# Reading a minibinder's interface with a carrier domain

A serine in a loop of the target, a carrier domain-containing protein (possibly just one domain of it), forms hydrogen bonds with both of the binder helices that face it. An aspartate and an arginine lie nearby, and a hydrophobic patch runs alongside. The starting design is a helical minibinder of 79 residues.

Target sequence: MSTQTVTDTEAEVIAWLKENRDAQVEGIKEKNLIEERILDSMQFLDFIMFLGELVGRDVSTAITVDDLRTVDAIVNFVQVQR

Starting binder: SMLFEIYEKRKEIIEEAIEEGSGDLPYLDEVFIYLYISILGDEEARKKLEKAAEYLENKEDKDEVDEMLLKLVKEVLSQ

Backbone model:
């Protein structure tokens, strides 16, 4: 469950980012999503709502900026919250 | 949550900017990103908001979008 579930979660996150931020997705695992402005002000909350869907509940009060900086941090947050 | 409240306020401000023909949509986007990140607890983003509030307060000939944005920034900073 652990390693395979982590890989599945990562793929879901990357797929969402590719679908919503097509032009900036190359090398996404190596990017700081906050510093590089990968998400605009409309997509920011859409992404947090998407993460809530992965977790199975609203995560907007639990998530921190550090949880959002990288794909690896995002995946860890989702796995811890599930 | 406060994030969702800010998101809804963004819609109002963007609609007003479109109605007024405001051309500074990139600035609005940047300030909203700092609003979200500040709410998530980031001190650097909070400092950016303080500078935005100072800029907006000192801006002459503020339009309605400027006033709406300044009010929202001040509200978040008061948290």
């Amino acid at each position: 469950m652990s390693t395979q579930t982590v890989t599945d979660t990562e793929a879901e996150v990357i797929a969402w980012l590719k679908e919503n931020r097509d032009a900036q997705v190359e090398g996404i695992k190596e990017k700081n999503l906050i510093e590089e402005r990968i998400l605009d002000s409309m997509q920011f909350l859409d992404f947090i709502m998407f993460l809530g869907e992965l977790v199975g509940r609203d995560v907007s009060t639990a998530i921190t900026v550090d949880d959002l900086r990288t794909v690896d941090a995002i995946v860890n947050f989702v796995q811890v919250q599930r | 949550s406060m994030l969702f409240e800010i998101y809804e306020k963004r819609k109002e401000i963007i609609e007003e900017a479109i109605e007024e023909g405001s051309g500074d949509l990139p600035y609005l986007d940047e300030v909203f990103i700092y609003l979200y990140i500040s709410i998530l607890g980031d001190e650097e983003a909070r400092k950016k908001l303080e500078k935005a509030a100072e800029y907006l307060e000192n801006k002459e000939d503020k339009d309605e979008v400027d006033e709406m944005l300044l009010k929202l920034v001040k509200e978040v900073l008061s948290q």

All structures and binding outcomes here are predictions, with no experimental measurements behind them. Each step mutates the running best, initially the starting design, and is compared with it.

## The hydrophobic patch and the serine loop

What does Leu40→Trp do, given that this binder leucine rests against target Phe44, Ile63, Thr64 and Val65?

The variant is expected to be a far weaker binder and is dropped. It cannot be placed reliably on the target, so its contacts are unknown. The rigid indole is probably too large for a hollow that leucine already fills.

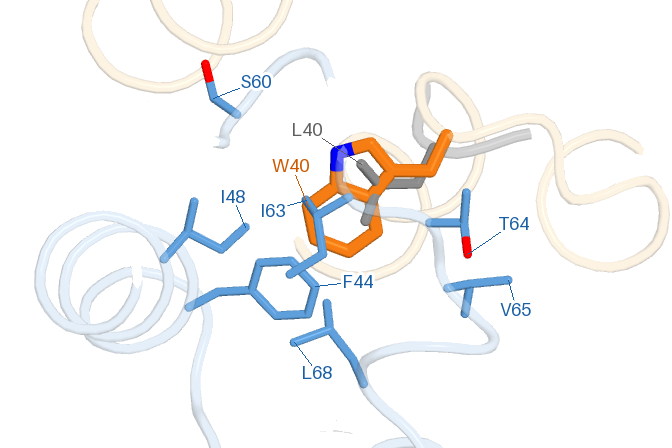
Binder Leu40→Trp is shown near target Phe44, Ile63 and Val65, with the old side chain gray, the new one orange and target residues blue. Here and below, any dashes link polar atoms that lie close in one sampled model; a bond that most other predictions lack is treated as absent in the text.

Binder Arg10, on the first helix, hydrogen-bonds to target Ser41 and lies against that serine and Met42. How does Arg10→Trp fare?

It is predicted to destabilize the complex greatly, so the arginine stays. No dependable binding position emerges. Tryptophan likely cannot imitate a flexible side chain that reaches the serine with a polar tip, and its bulk may crowd the site.

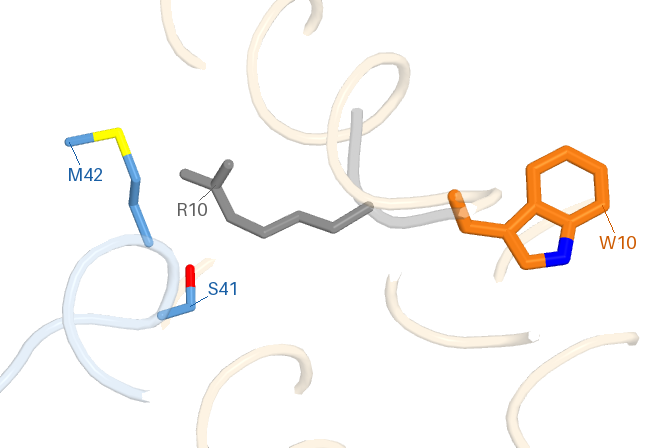
Binder Arg10→Trp appears beside target Ser41 and Met42.

On the second helix, binder Asp29 touches target Asp40, a like charge, and hydrogen-bonds to both the backbone and side chain of target Ser41. What follows from Asp29→Ala?

A much weaker binder is expected, and the mutation is discarded. Its placement on the target is uncertain. Alanine removes the charge repulsion but also the hydrogen-bonding group, which suggests that the bonds are worth more than the repulsion costs.

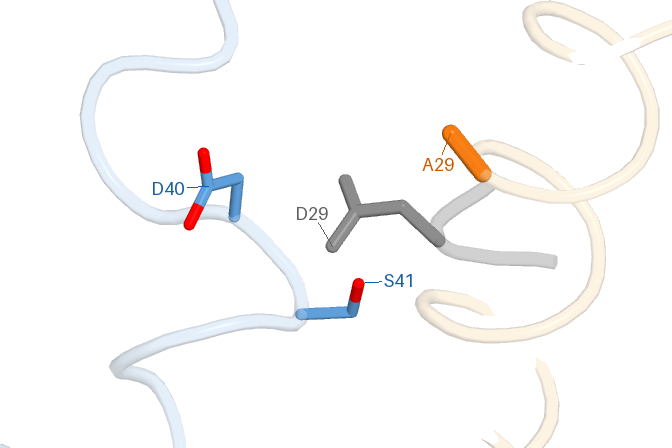
Binder Asp29→Ala is drawn with target Asp40 and Ser41.

What about Asp42→Met, in a binder loop where the aspartate touches target Val65 and forms a salt bridge with target Arg69?

This mutation is predicted to destabilize the complex severely and is not kept. There is no trustworthy arrangement to inspect. Methionine cannot form the salt bridge, but that need not be the cause: a long hydrophobic side chain may simply suit this loop poorly.

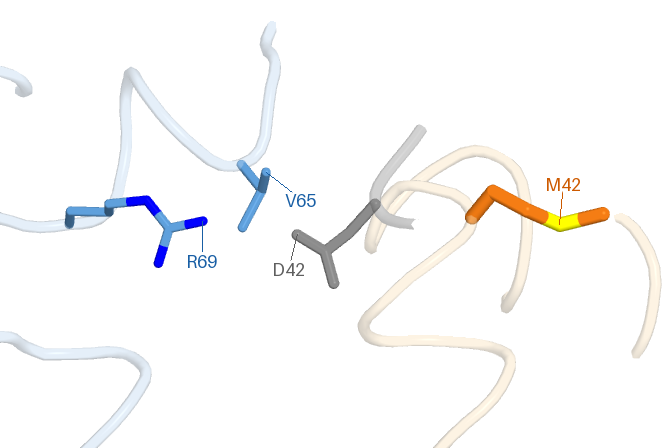
Binder Asp42→Met appears with target Val65 and Arg69.

Asp29→Glu lengthens the binder side chain that sits by target Asp40 and bonds to target Ser41, while preserving its charge. What difference does the extra methylene make?

The variant is expected to be a far weaker binder, and the starting design remains the running best. No reliable docking is found. Charge alone appears insufficient, presumably because the carboxylate must sit at aspartate's shorter reach to meet the serine.

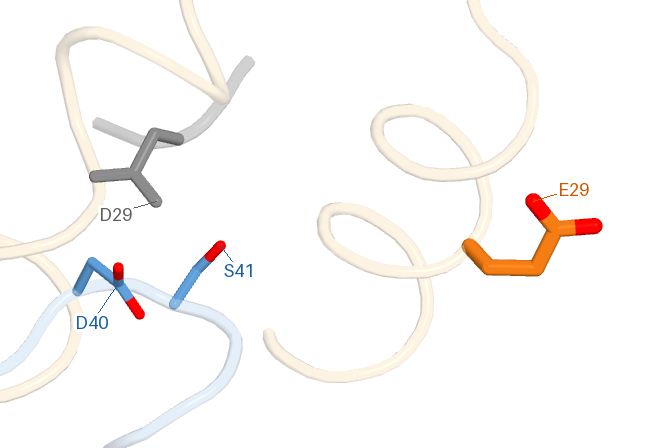
Binder Asp29→Glu is shown with target Asp40 and Ser41.

## The edge at target Arg37

Binder Tyr34, on the second helix, hydrogen-bonds to target Arg37. What happens with Tyr34→Asp?

It is predicted to stabilize the complex greatly, and this variant becomes the running best. The aspartate forms a salt bridge with target Arg37, and replacing a neutral partner with an opposite charge is the likely benefit. Nearby, binder Ile37 gains contact with target Ile34, and the backbones of binder Leu40 and target Val65 form a hydrogen bond. These gains apparently outweigh binder Leu3 leaving target Leu45 and binder Lys48 approaching the like charge of target Arg37.

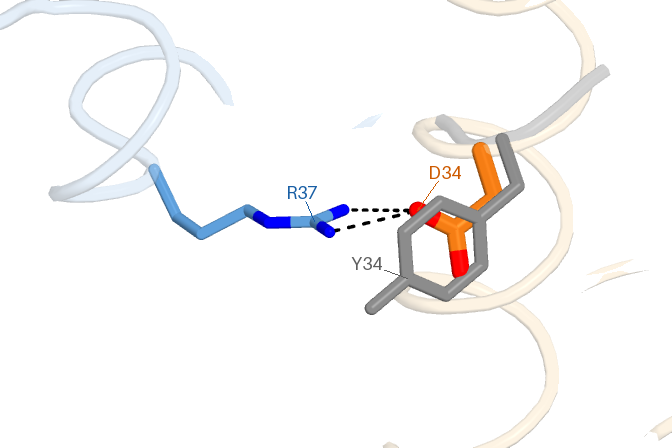
Binder Tyr34→Asp is drawn next to target Arg37.

## Around target Ser41 and Phe44

How does Arg10→Trp + Leu40→Phe compare? The binder's arginine meets target Ser41 and Met42, while its leucine sits among target Phe44, Ile63, Thr64 and Val65.

The pair is expected to make a much weaker binder and is set aside. Its contacts cannot be assigned with confidence. The tryptophan was already damaging alone and could explain the result, so this step says little about phenylalanine itself.

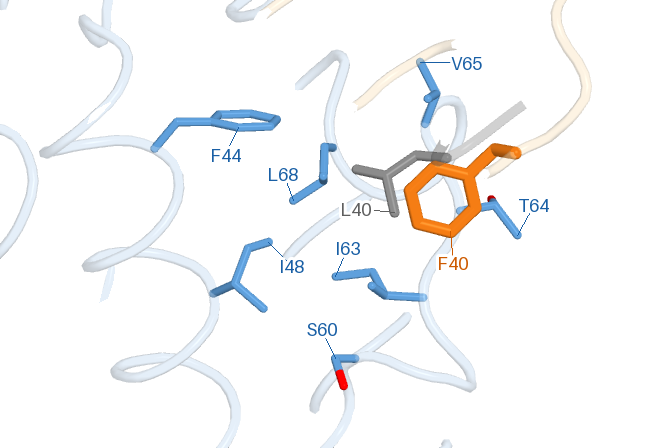
Binder Leu40→Phe appears among target residues including Phe44, Ile63 and Val65.

What does Arg10→Pro do at the binder position that hydrogen-bonds to target Ser41 and leans on target Met42?

It is predicted to destabilize the complex and is not carried forward. Proline only grazes target Met42. Binder Phe4 shifts from target Leu45 to Asp58 and binder Phe32 meets target Ser41, while binder Ile37 and Leu40 lose target Ile34 and Thr64, respectively. The missing hydrogen bond and proline's tendency to distort helices probably both contribute.

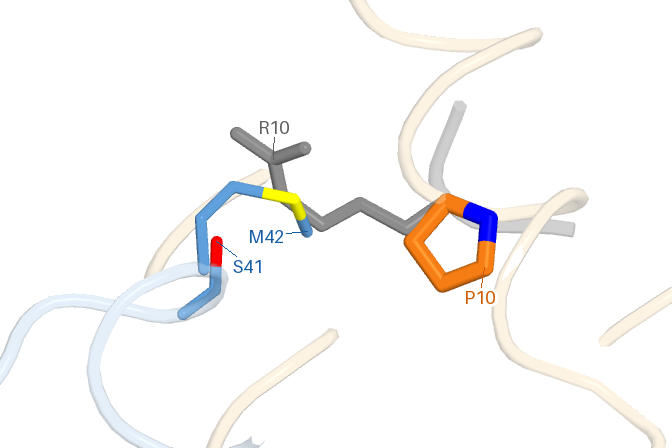
Binder Arg10→Pro is shown near target Ser41 and Met42.

Asp29→Phe puts an aromatic ring where the binder's carboxylate adjoins target Asp40 and bonds to target Ser41. How does the complex respond?

A far weaker binder is expected, so aspartate is retained. The ring merely brushes target Ser41, and hydrophobic contacts loosen elsewhere: binder Phe4, Ile33 and Tyr36 lose target Met49, Phe44 and Leu45, respectively. The aspartate's hydrogen bonds seem to help position the whole binding face.

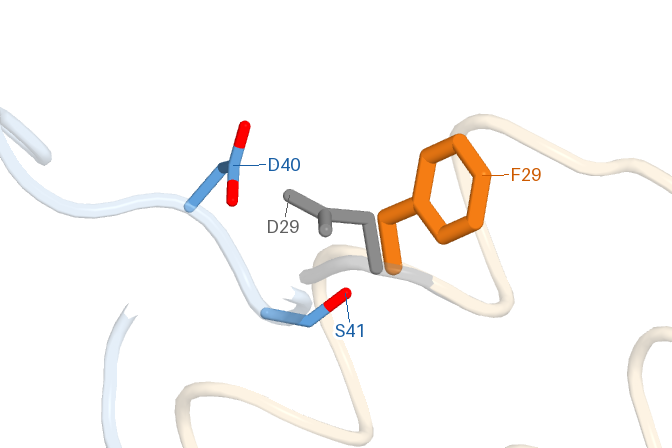
Binder Asp29→Phe appears beside target Asp40 and Ser41.

Binder Phe32, on the second helix, makes only glancing contact with target Ser41. What comes of adding a hydroxyl through Phe32→Tyr?

The mutation is predicted to destabilize the complex sharply and is dropped. Yet the tyrosine settles against target Ser41, binder Leu3 regains target Leu45, and binder Phe4 reaches target Asp58. These contacts do not explain the result.

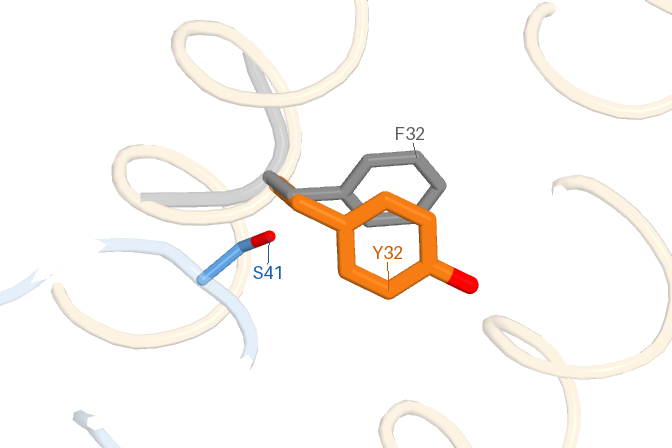
Binder Phe32→Tyr is drawn with target Ser41.

## Across target Leu45 and Val65

What is the effect of Tyr7→Arg + Leu25→Pro? Binder Tyr7 covers target Met42 and Leu45 and hydrogen-bonds to target Asp46, whereas binder Leu25 has no consistent target contact.

The variant is expected to be a weaker binder, leaving the running best unchanged. Of the tyrosine's partners, arginine keeps only target Leu45, and the proline finds no steady partner. Binder Leu3 replaces Phe4 on target Leu45, and binder Arg10 loses its packing against target Ser41. Proline may disturb the second helix, but the two mutations cannot be separated here.

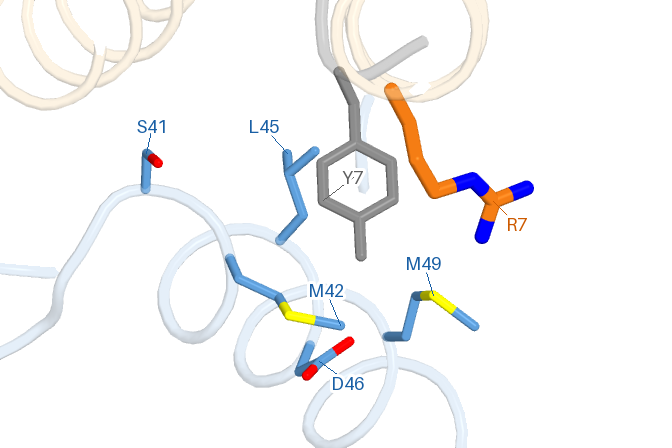
Binder Tyr7→Arg is shown with target residues including Met42, Leu45 and Asp46.

Binder Tyr36 lies across target Ser41, Phe44 and Leu45 and hydrogen-bonds to the serine's backbone. Where does Tyr36→Glu lead?

It is predicted to destabilize the complex, so tyrosine stays. Glutamate touches the same residues but lacks the hydrogen bond, and binder Phe4, Arg10 and Asp29 lose packing against target Leu45, Ser41 and Asp40, respectively. A carboxylate is probably a poor substitute for a ring on this hydrophobic surface.

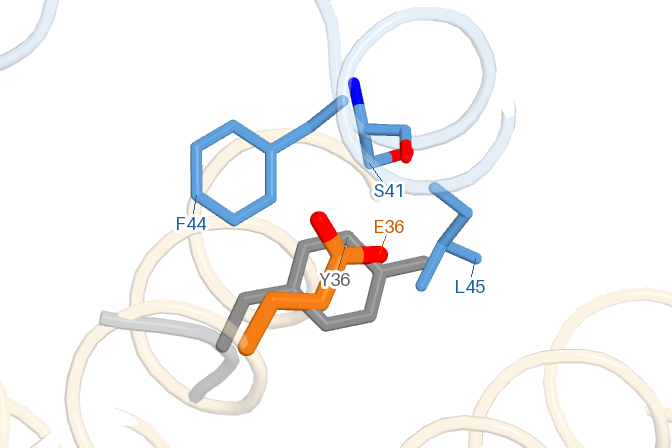
Binder Tyr36→Glu appears with target Ser41, Phe44 and Leu45.

How does Ile33→Tyr + Asp42→Ile turn out? Binder Ile33 nestles among target Arg37, Asp40, Ser41 and Phe44, while binder Asp42 touches target Val65 and pairs with target Arg69.

The result is expected to be a much weaker binder, and neither mutation is kept. No credible binding geometry emerges. Tyrosine may overfill the center of the interface, isoleucine may suit the loop as poorly as methionine, or both may apply.

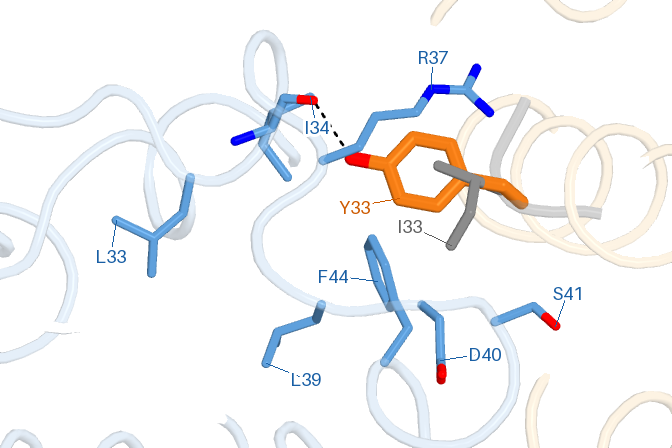
Binder Ile33→Tyr is drawn amid target residues including Arg37, Asp40, Ser41 and Phe44.

And Tyr7→Arg + Asp42→Gly? This replaces the binder tyrosine that meets target Met42, Leu45 and Asp46, along with the loop aspartate that meets target Val65 and Arg69.

Together they are predicted to stabilize the complex, and both join Asp34 in the running best. Arginine lies against target Leu45, while glycine scarcely reaches target Val65 and has no salt bridge. Binder Leu3 again replaces Phe4 on target Leu45, and binder Arg10 and Ile33 lose packing against target Ser41 and Phe44, respectively.

The contacts do not account for the gain. Glycine may let the loop adopt a more comfortable backbone shape, which methionine and isoleucine would not offer. Neither mutation is tested alone, however, so the credit belongs to the pair.

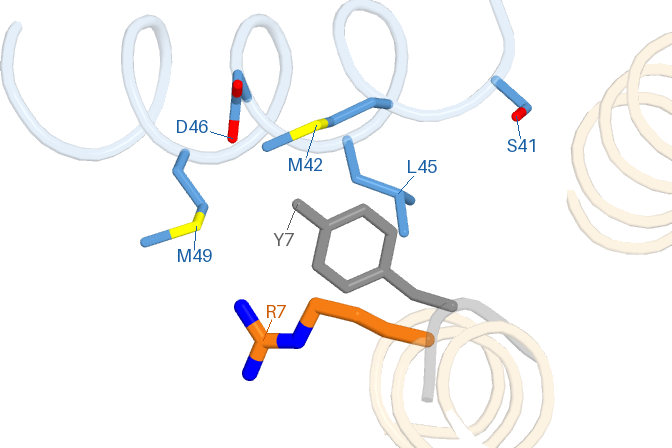
Binder Tyr7→Arg appears near target residues including Met42, Leu45 and Asp46.

Binder Phe4, early in the first helix, now rests on target Met49 and Ser60. What does Phe4→Tyr bring?

The variant is expected to be about as strong a binder, and it is not adopted. Tyrosine keeps those contacts, adds target Leu45 and Asp58, and hydrogen-bonds to that aspartate. At target Ser41, however, binder Asp29 loses its packing and binder Tyr36 its bond to the backbone. The gains and losses plausibly cancel.

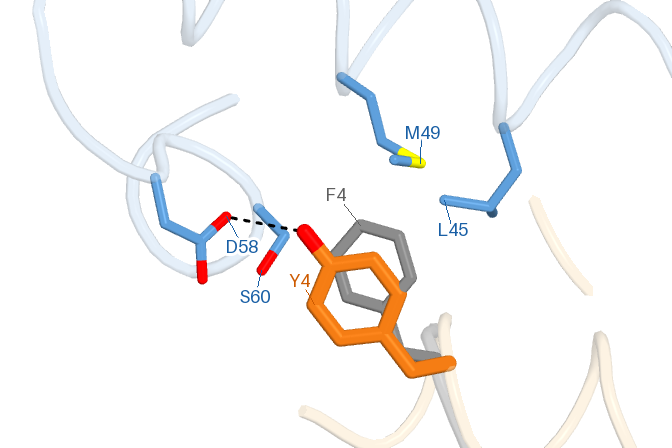
Binder Phe4→Tyr is shown with target Leu45, Met49, Asp58 and Ser60.

## The serine loop and its margins

Neither Ile14 on the binder's first helix nor Lys51 on its third makes lasting contact with the target. What does Ile14→Phe + Lys51→Glu do?

Predicted stability of the complex is essentially unchanged, and the running best stands. Phenylalanine skims target Ser41, glutamate has no regular target partner, and binder Arg10 regains its packing against the serine. Both positions are probably too peripheral for these mutations to matter much.

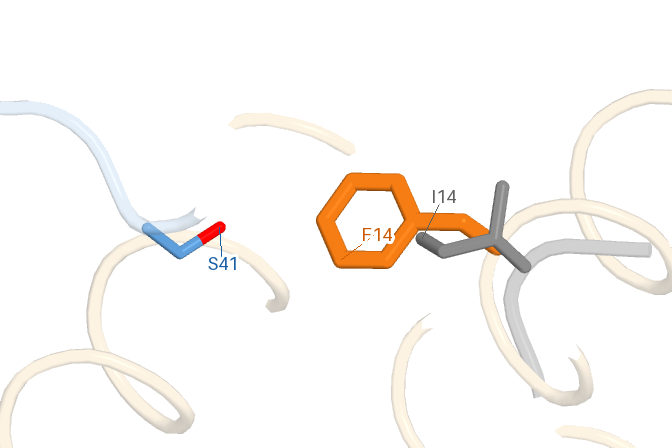
Binder Ile14→Phe is drawn near target Ser41.

What results from Asp29→Val + Glu30→Trp, where binder Asp29 adjoins target Asp40 and bonds to target Ser41, and binder Glu30 lightly touches target Arg37?

The pair is predicted to destabilize the complex heavily and is discarded. Its position on the target is unresolved. Valine's side chain cannot hydrogen-bond to the serine, a likely cause given the other mutations there, though tryptophan's share is unknown.

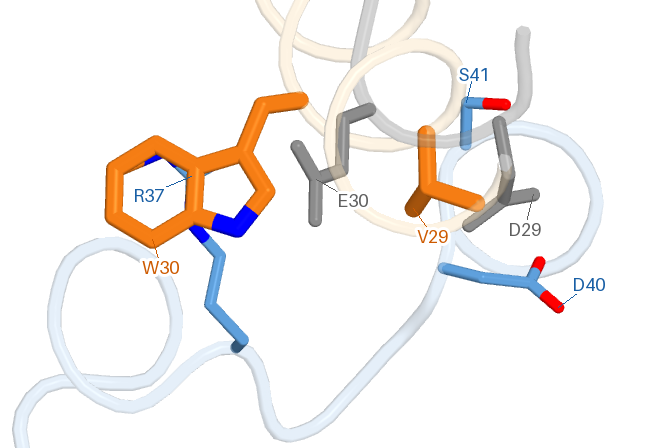
Binder Asp29→Val + Glu30→Trp appears with target Arg37, Asp40 and Ser41.

## The whole interface

The overall best design carries Tyr7→Arg + Tyr34→Asp + Asp42→Gly. Its interface is modelled with confidence, and it is expected to be a far stronger binder than the starting design.

Final binder: SMLFEIREKRKEIIEEAIEEGSGDLPYLDEVFIDLYISILGGEEARKKLEKAAEYLENKEDKDEVDEMLLKLVKEVLSQ

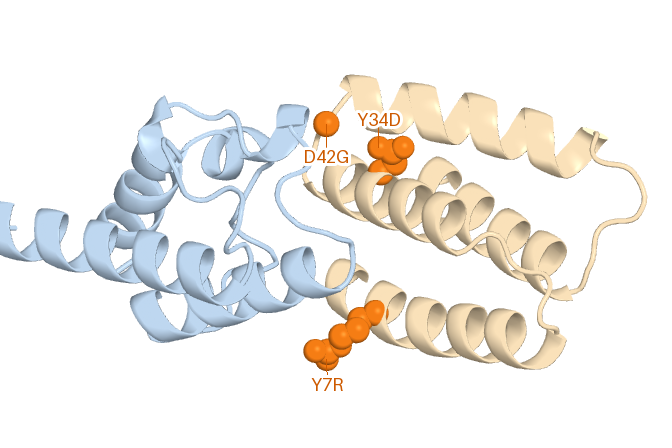
The final complex is shown with the target pale blue, the binder pale orange and the side chains that differ from the start as orange spheres.

The predictions favor a binder that surrounds target Ser41 with hydrogen bonds from Asp29, Arg10 and Tyr36. Binder position 29 appears to need aspartate's short carboxylate, despite the like charge nearby. Aspartate at binder position 34, paired with target Arg37, gives the clearest predicted gain.

On the hydrophobic side, the predictions favor medium-sized aliphatic side chains, with binder Ile37 and Leu40 on target Phe44 and Val65 and binder Ile33 alongside. Binder Leu3 and Phe4 cover target Leu45 and Met49, and binder Arg7 and Gly42 are favored as a pair.

They argue against tryptophan at binder positions 10 and 40, tyrosine at 32, glutamate at 36, bulky hydrophobic residues at 42 and proline within the helices. Added contacts alone are no assurance of stronger predicted binding.